# A minibinder against a predicted bacterial phage repressor, variant by variant

The target was a predicted phage repressor from bacteria, possibly a single domain of it, and the binder was a miniprotein of 63 residues. All structures and binding effects here came from a model, so experiments might show something different.

Target sequence: MSEETNQLTDMNSECGSSEPYALQVTDNSMEPEFPKDCIVIVDPSGSCVDGQYIFVEYDGVRWFRRFKEIDGDKYLLAVNDEYPEIKLDNSYDVIGIIVQKNVKREITHYN

Starting design: NSPEEEEMIDMLDVFREALKELGEEELIMWSWKAIRRWWRRNYRGRSKRQLIDEMKELIRAMQ

Here is the predicted structure of the unmutated complex.
Amino acid sequence: MSEETNQLTDMNSECGSSEPYALQVTDNSMEPEFPKDCIVIVDPSGSCVDGQYIFVEYDGVRWFRRFKEIDGDKYLLAVNDEYPEIKLDNSYDVIGIIVQKNVKREITHYN
Amino acid sequence: NSPEEEEMIDMLDVFREALKELGEEELIMWSWKAIRRWWRRNYRGRSKRQLIDEMKELIRAMQ
């Protein structure tokens, strides 16, 4: 398959689209705040601020984490403290910011 | 929840169940617009089971 991924490109090929995406949380790294299998809505953004939950590409890997700035240093933190923090020493690409969580029948809005 | 939020909850519950049944484990960003458009066109007159099965077809087509 020449695209080797899903068909998001076909569905979001319109120029300048800032349409949100749905993302299913696939592991327990963001528990308890984001339980495995819950759906979050991601607003596309190339930037973020301290404390936001983000979807980001770093070192060739896509991460769902909390962005933190401490004394000018930047980190990706899992909510589950069994996961190590990741210090952002190299360039990273913010894909989007989590703006909504849907757990069972409850909606939580972020930012 | 407002009526709009209840609809969104129902739609996302179906979507989540469809992903679960397909065994999707990858972090994939799914077009929110496409999911909502499909739901509006298709939710009427269908059971939850039918919606899950049809949503699985949508997901496969989006991959």
């Amino acid at each position: 398959m020449s695209e080797e991924t899903n068909q998001l490109t076909d569905m979001n090929s319109e120029c300048g689209s800032s349409e949100p995406y749905a993302l299913q949380v696939t592991d327990n790294s963001m528990e308890p705040e984001f339980p495995k299998d819950c759906i979050v809505i991601v607003d596309p953004s190339g930037s973020c601020v301290d404390g936001q939950y983000i979807f980001v590409e770093y070192d060739g890997v896509r991460w769902f984490r909390r962005f933190k700035e401490i004394d000018g240093d930047k980190y990706l933190l899992a909510v589950n403290d069994e996961y190590p923090e990741i210090k952002l020493d190299n360039s990273y690409d913010v894909i989007g910011i989590i703006v909504q969580k849907n757990v069972k029948r409850e909606i939580t809005h972020y930012n | 929840n407002s009526p709009e939020e209840e609809e969104m909850i129902d739609m996302l519950d179906v979507f989540r169940e469809a992903l679960k049944e397909l065994g999707e484990e990858e972090l994939i960003m799914w077009s929110w617009k496409a999911i909502r458009r499909w739901w509006r066109r298709n939710y009427r007159g269908r059971s939850k089971r039918q919606l899950i099965d049809e949503m699985k077809e949508l997901i496969r087509a989006m991959q």

The binder's first helix lay along the target. At one end, its E6 and D10 formed salt bridges with target R105, while its E5 and I9 rested against target I107. Further along, binder L12 met target N102, binder F15 and R16 leaned on target I39, and binder L19 reached target Q24.

The following loop set binder L27 and M29 against a largely hydrophobic patch that included target Y21, L23, F55 and I95. Binder W30 then formed a backbone-to-backbone hydrogen bond with target A22, and binder W32, in the second helix, did the same with target P20.

Each variant was built on the best design so far, called the working design, and compared with it. Mutations always refer to the binder.

## 1. Q63A

Where Q63A was made, predicted affinity was essentially preserved. This was the binder's last residue, and neither glutamine nor alanine kept a steady contact with the target, so there was presumably little to lose. The starting design remained the working design.

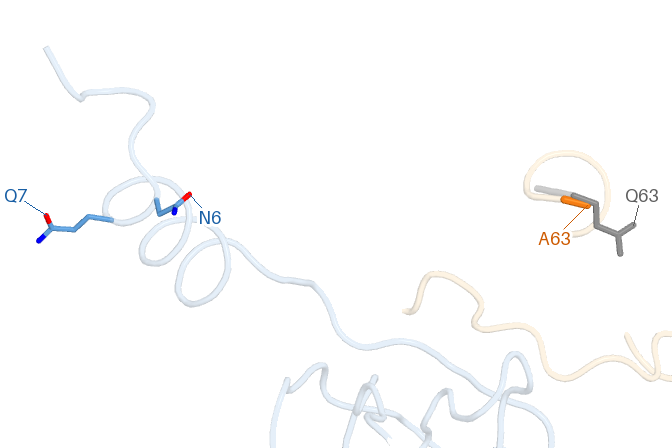
Q63A near target N6 and Q7, with the old side chain in gray, the new one in orange and target residues in blue. Only one of the repeated predictions is pictured each time, with dashes for its possible hydrogen bonds; a bond that most other predictions lack is treated as absent in the text.

## 2. E6Y+W30F

Predicted binding by the E6Y+W30F variant trailed that of the working design. Uncharged tyrosine gave up the salt bridge to target R105, although binder D13 formed one instead. Phenylalanine kept the backbone hydrogen bond to target A22 but lost tryptophan's packing there. Either loss could have contributed, and neither mutation was kept.

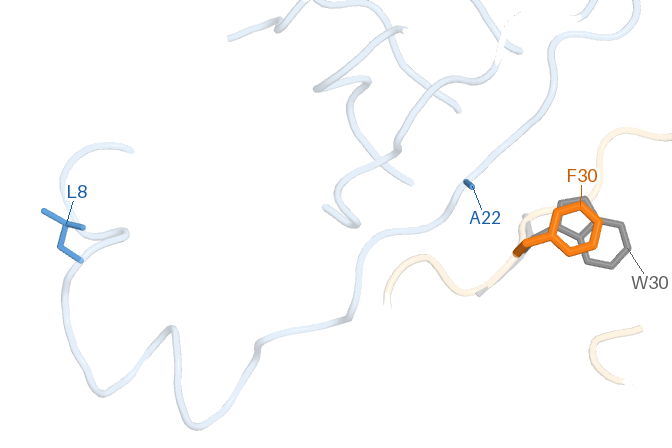
W30F with target L8 and A22.

## 3. I28V

Our calculations indicated that I28V was roughly neutral toward complex formation. This loop residue only grazed target A22 and L23, before and after, so the extra carbon of isoleucine apparently added little. The working design kept I28.

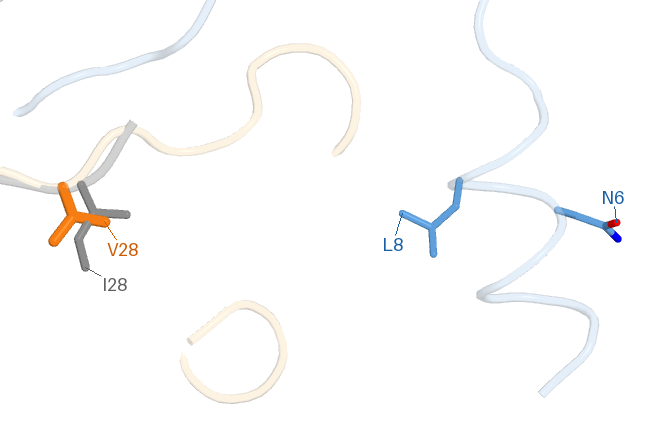
I28V with target N6 and L8.

## 4. M29D

Predicted affinity after M29D stood far below that of the working design. Methionine had nestled against target Y21, F55 and I95, whereas the aspartate variant could not be placed reliably on the target. A likely reason was the cost of stripping water from a short, charged side chain to set it among nonpolar groups. The mutation was dropped.

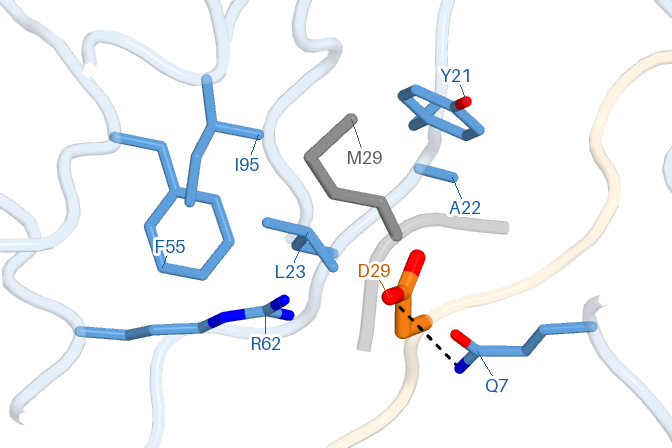
M29D amid target Y21, L23, F55, R62 and I95.

## 5. L19Y

Given L19Y, the model expected greatly diminished binding. Leucine had rested against target Q24, and with tyrosine no dependable binding arrangement emerged. The longer, rigid ring may not have fitted between the helix and the target strand. Binder L19 stayed.

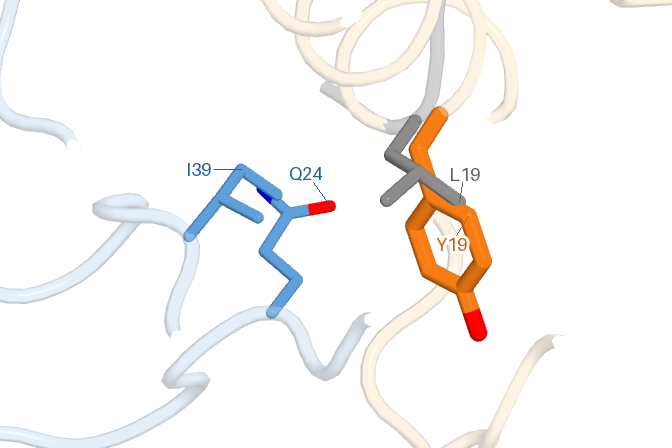
L19Y beside target Q24 and I39.

## 6. F15W

Where F15W was made, computed affinity fell steeply. Phenylalanine had pressed against target I39 from the first helix, but the tryptophan variant's position on the target was uncertain. Both residues are aromatic, so the trouble plausibly lay in the larger ring system or its polar NH group. The working design was unchanged.

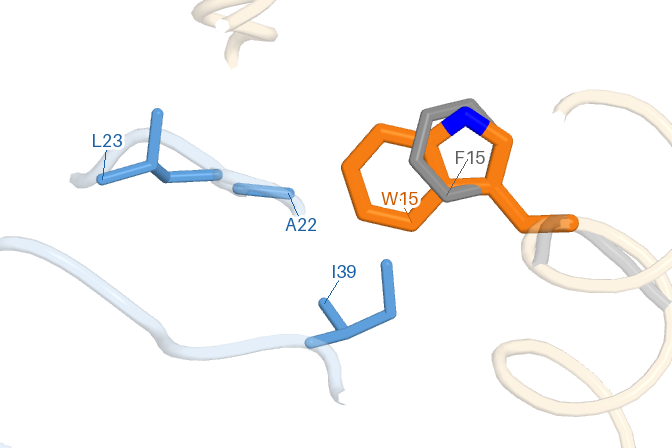
F15W, laid onto the earlier design's pose, with target A22, L23 and I39.

## 7. M29L

Predicted binding by the M29L variant far surpassed that of the working design. Leucine retained the contacts with target Y21 and F55, let go of I95, and reached L23 and V42. Its branched shape probably suited this patch, and it has less flexibility to lose on binding than methionine. Together with M29D, this suggested a site sensitive to both hydrophobicity and shape. M29L entered the working design.

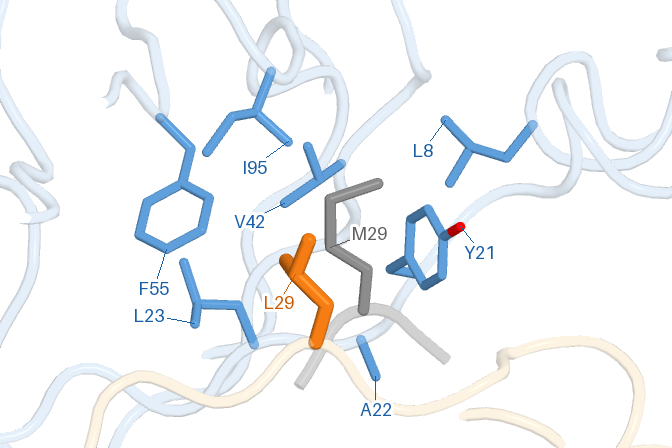
M29L among target Y21, L23, V42, F55 and I95.

## 8. E7W

Our calculations indicated that E7W disfavored complex formation. Neither residue at this first-helix position engaged the target steadily, and binder N1 even gained a hydrogen bond to the backbone of target R105. The contacts did not explain the decline, and the mutation was set aside.

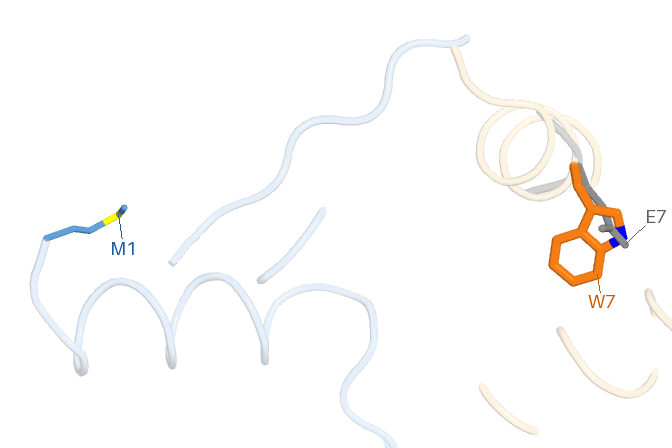
E7W with target M1.

## 9. E24V+W30Y

Modelled affinity after E24V+W30Y stood above that of the working design. Valine, like the glutamate before it, only brushed target Q24 and T26. Tyrosine preserved the backbone hydrogen bond with target A22 but lost tryptophan's packing against it. Meanwhile, binder F15 gained contact with that alanine, and binder N1 hydrogen-bonded to the backbone of target R105. The binder may have settled a little differently, but neither mutation could be credited alone. Both were carried forward.

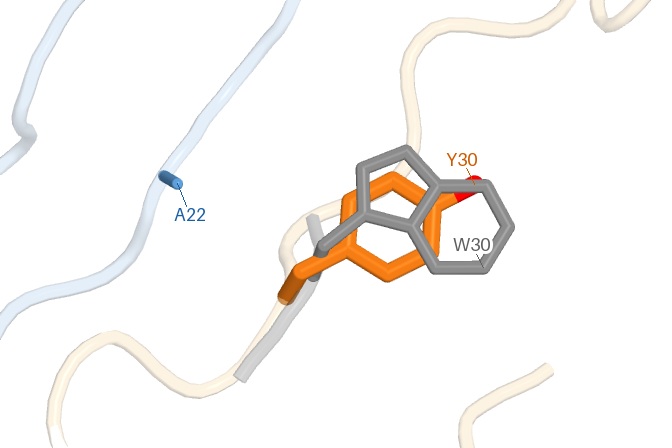
W30Y beside target A22.

## 10. L27P

Given L27P, the model expected largely unaltered binding. Leucine had touched target L23, T26 and F55, while proline reached only F55, and binder L29 lost its contact with target V42. Proline restricts the backbone, so a stiffer loop may have offset the reduced packing. The working design kept L27.

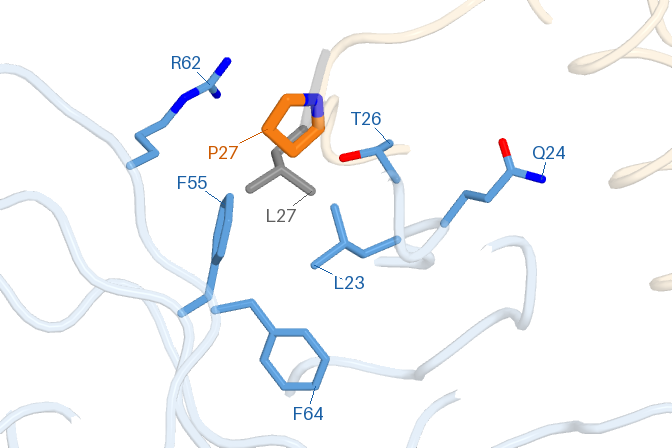
L27P with target L23, T26, F55, R62 and F64.

## 11. L19D+E26I

Where L19D+E26I was introduced, predicted affinity dropped sharply. Aspartate scarcely reached target Q24, where leucine had packed, and isoleucine lost glutamate's faint contact with target T26. Binder L29 also parted from target V42. A new salt bridge from binder K20 to target D37 and a hydrogen bond from binder S31 to target E19 did not make up the difference. L19D was the likelier cause, given that position's sensitivity to tyrosine, but it was not tested alone. Neither mutation was kept.

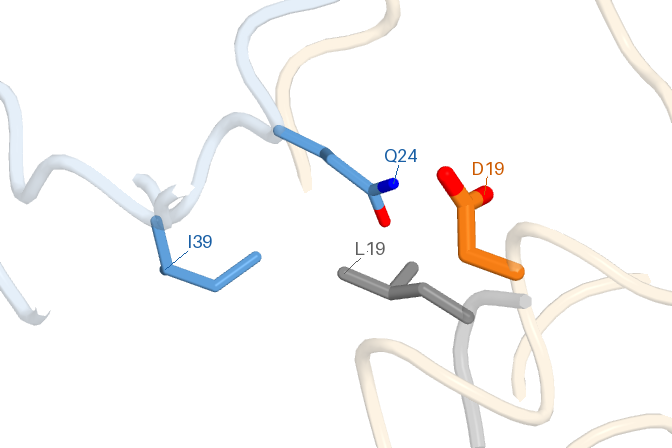
L19D beside target Q24 and I39.

## 12. F15Y+L27P

Predicted binding by the F15Y+L27P variant trailed far behind that of the working design. Binder F15 had lain against target A22 and I39, and binder L27 against target L23, T26 and F55, but the variant had no trustworthy placement. Because L27P alone had been about neutral, suspicion fell on F15Y or on the combination. Tyrosine's hydroxyl may have added bulk and polarity where neither fitted, echoing F15W. Both mutations were discarded.

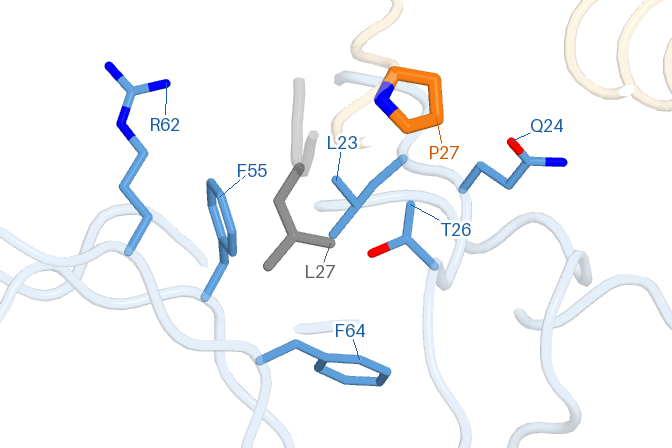
L27P, with the variant laid onto the earlier design's pose, near target L23, T26 and F55.

## 13. K33R

Our calculations indicated that K33R was about neutral toward complex formation. Lysine, in the second helix, had skimmed target E19 and P20, and arginine settled more closely against E19. The swap conserved the positive charge, and the closer contact apparently added little. It was not adopted.

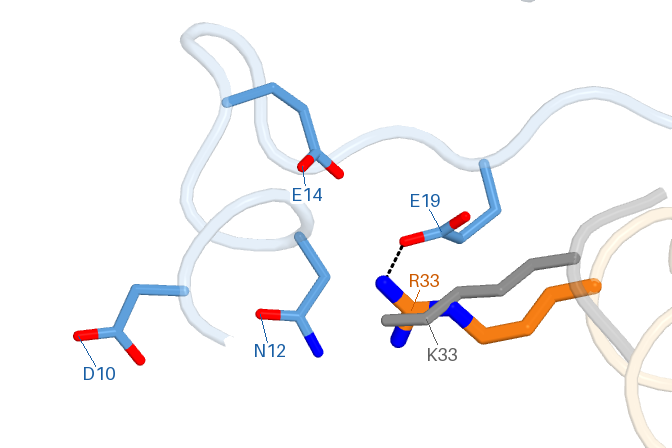
K33R with target D10, N12, E14 and E19.

## 14. E5L

Computed affinity after E5L stood roughly level with that of the working design. Although more hydrophobic, leucine made less contact with target I107 than glutamate had. Binder N1 also lost its hydrogen bond to target R105, and binder L29 its contact with target V42, which suggested that neither interaction was essential. Binder E5 stayed.

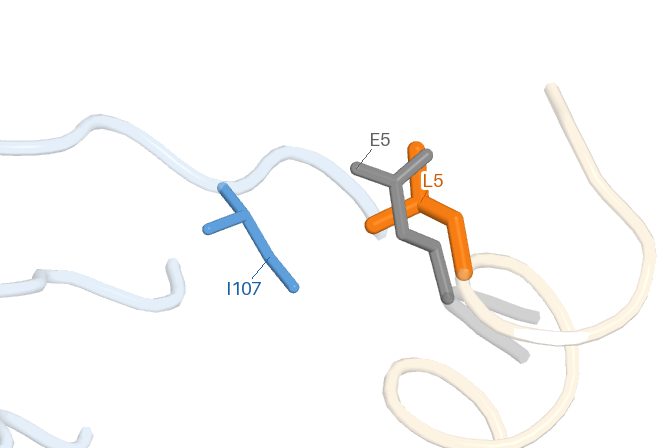
E5L beside target I107.

## 15. W32L

Given W32L, the model expected improved binding. Leucine kept the backbone hydrogen bond with target P20 and the packing against P20 and I41, while giving up Y21. Binder S31 gained a hydrogen bond to target E19, and binder N1 lost its bond to target R105. The smaller side chain may have let this stretch sit more comfortably on the target. W32L joined the working design.

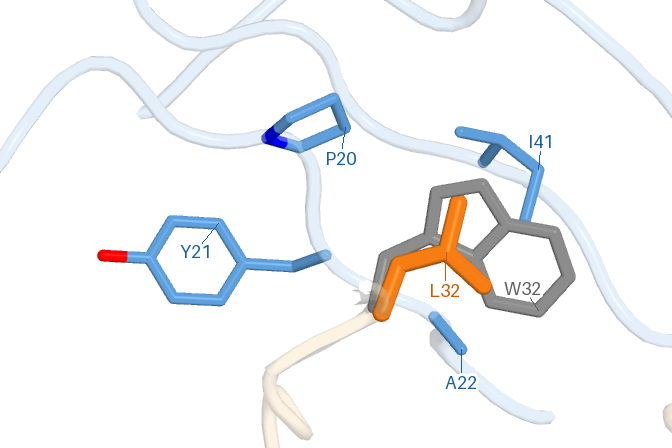
W32L with target P20, Y21, A22 and I41.

## 16. E5N

Where E5N was made, predicted affinity held about steady. Asparagine lay against target I107 as glutamate had, and binder L32 picked up a contact with target Y21. With leucine also tolerated, binder position 5 seemed to need no particular charge or polarity. The mutation was not retained.

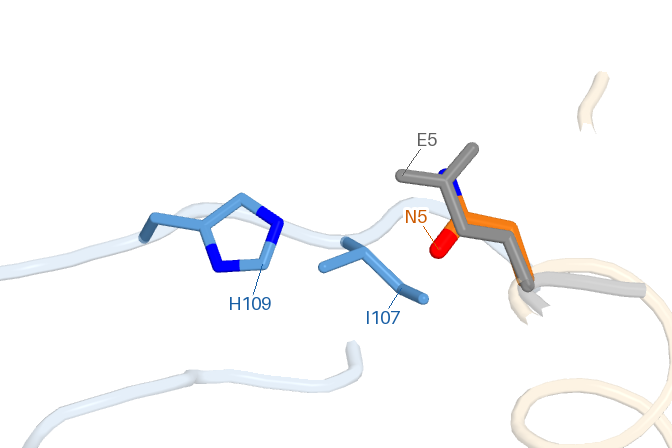
E5N with target I107 and H109.

## 17. D10E

Modelled binding by the D10E variant resembled that of the working design. The longer glutamate kept the negative charge but lost the salt bridge, only grazing target R105, while binder L32 again gained contact with target Y21. Salt bridges compete with water and often yield little net benefit, which may have been true here. The working design kept D10.

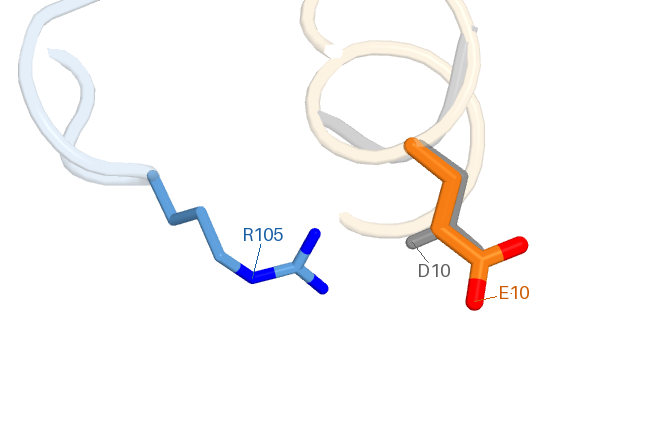
D10E beside target R105, with the old binder laid onto the new pose.

## 18. V24L+E25S

Our calculations indicated that V24L+E25S was close to neutral toward complex formation. Valine had lightly touched target Q24 and T26, and leucine brushed only T26. Serine kept the hydrogen bond from binder position 25 to target T26, presumably because it involved backbone atoms and did not need glutamate's side chain. Neither mutation was carried forward.

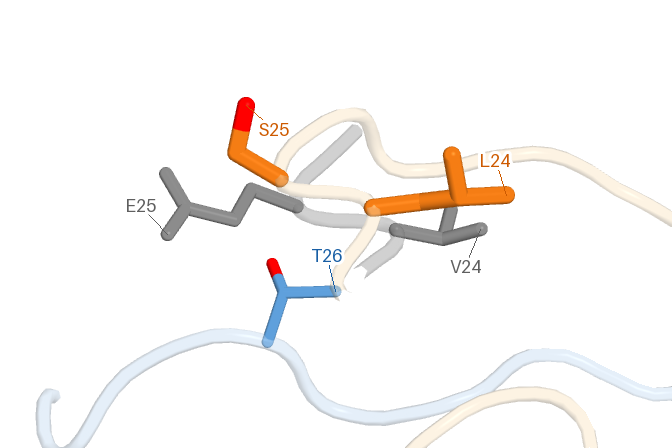
V24L+E25S beside target T26.

## The final design and what the target wants

The best design overall carried E24V+M29L+W30Y+W32L. It was predicted to bind far better than the starting design, and its interface was modelled with confidence.

Final sequence: NSPEEEEMIDMLDVFREALKELGVEELILYSLKAIRRWWRRNYRGRSKRQLIDEMKELIRAMQ

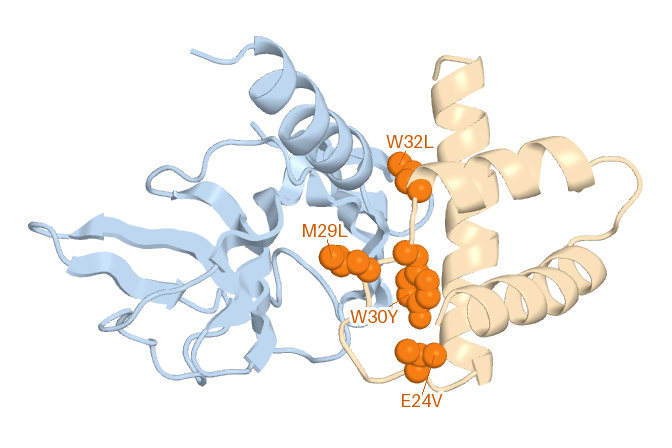
The whole final complex, with the target in pale blue, the binder in pale orange and the side chains that differ from the start as orange spheres.

The predictions favored well-fitted hydrophobic side chains at the heart of the interface. These were leucine at binder position 29, against target Y21, L23, V42 and F55; phenylalanine at binder position 15, against target A22 and I39; and leucine at binder position 19, against target Q24. At binder position 32, facing target P20 and I41, leucine was preferred to tryptophan.

Backbone hydrogen bonds from binder positions 30 and 32 to target A22 and P20 persisted through the side-chain changes at those positions, and appeared worth preserving. Binder Y30 and V24 were favored as a pair. Acidic residues on the first helix complemented target R105, although the salt bridge from binder D10 seemed dispensable. Binder positions 5, 25, 27, 28, 33 and 63 each tolerated substitution.

The predictions argued against aspartate at binder position 29, larger or more polar rings at 15, and tyrosine, and probably aspartate, at 19. They also disfavored E7W and the E6Y+W30F pair. Overall, they rewarded side chains that matched their sites in size and polarity more than they rewarded added bulk or extra contacts.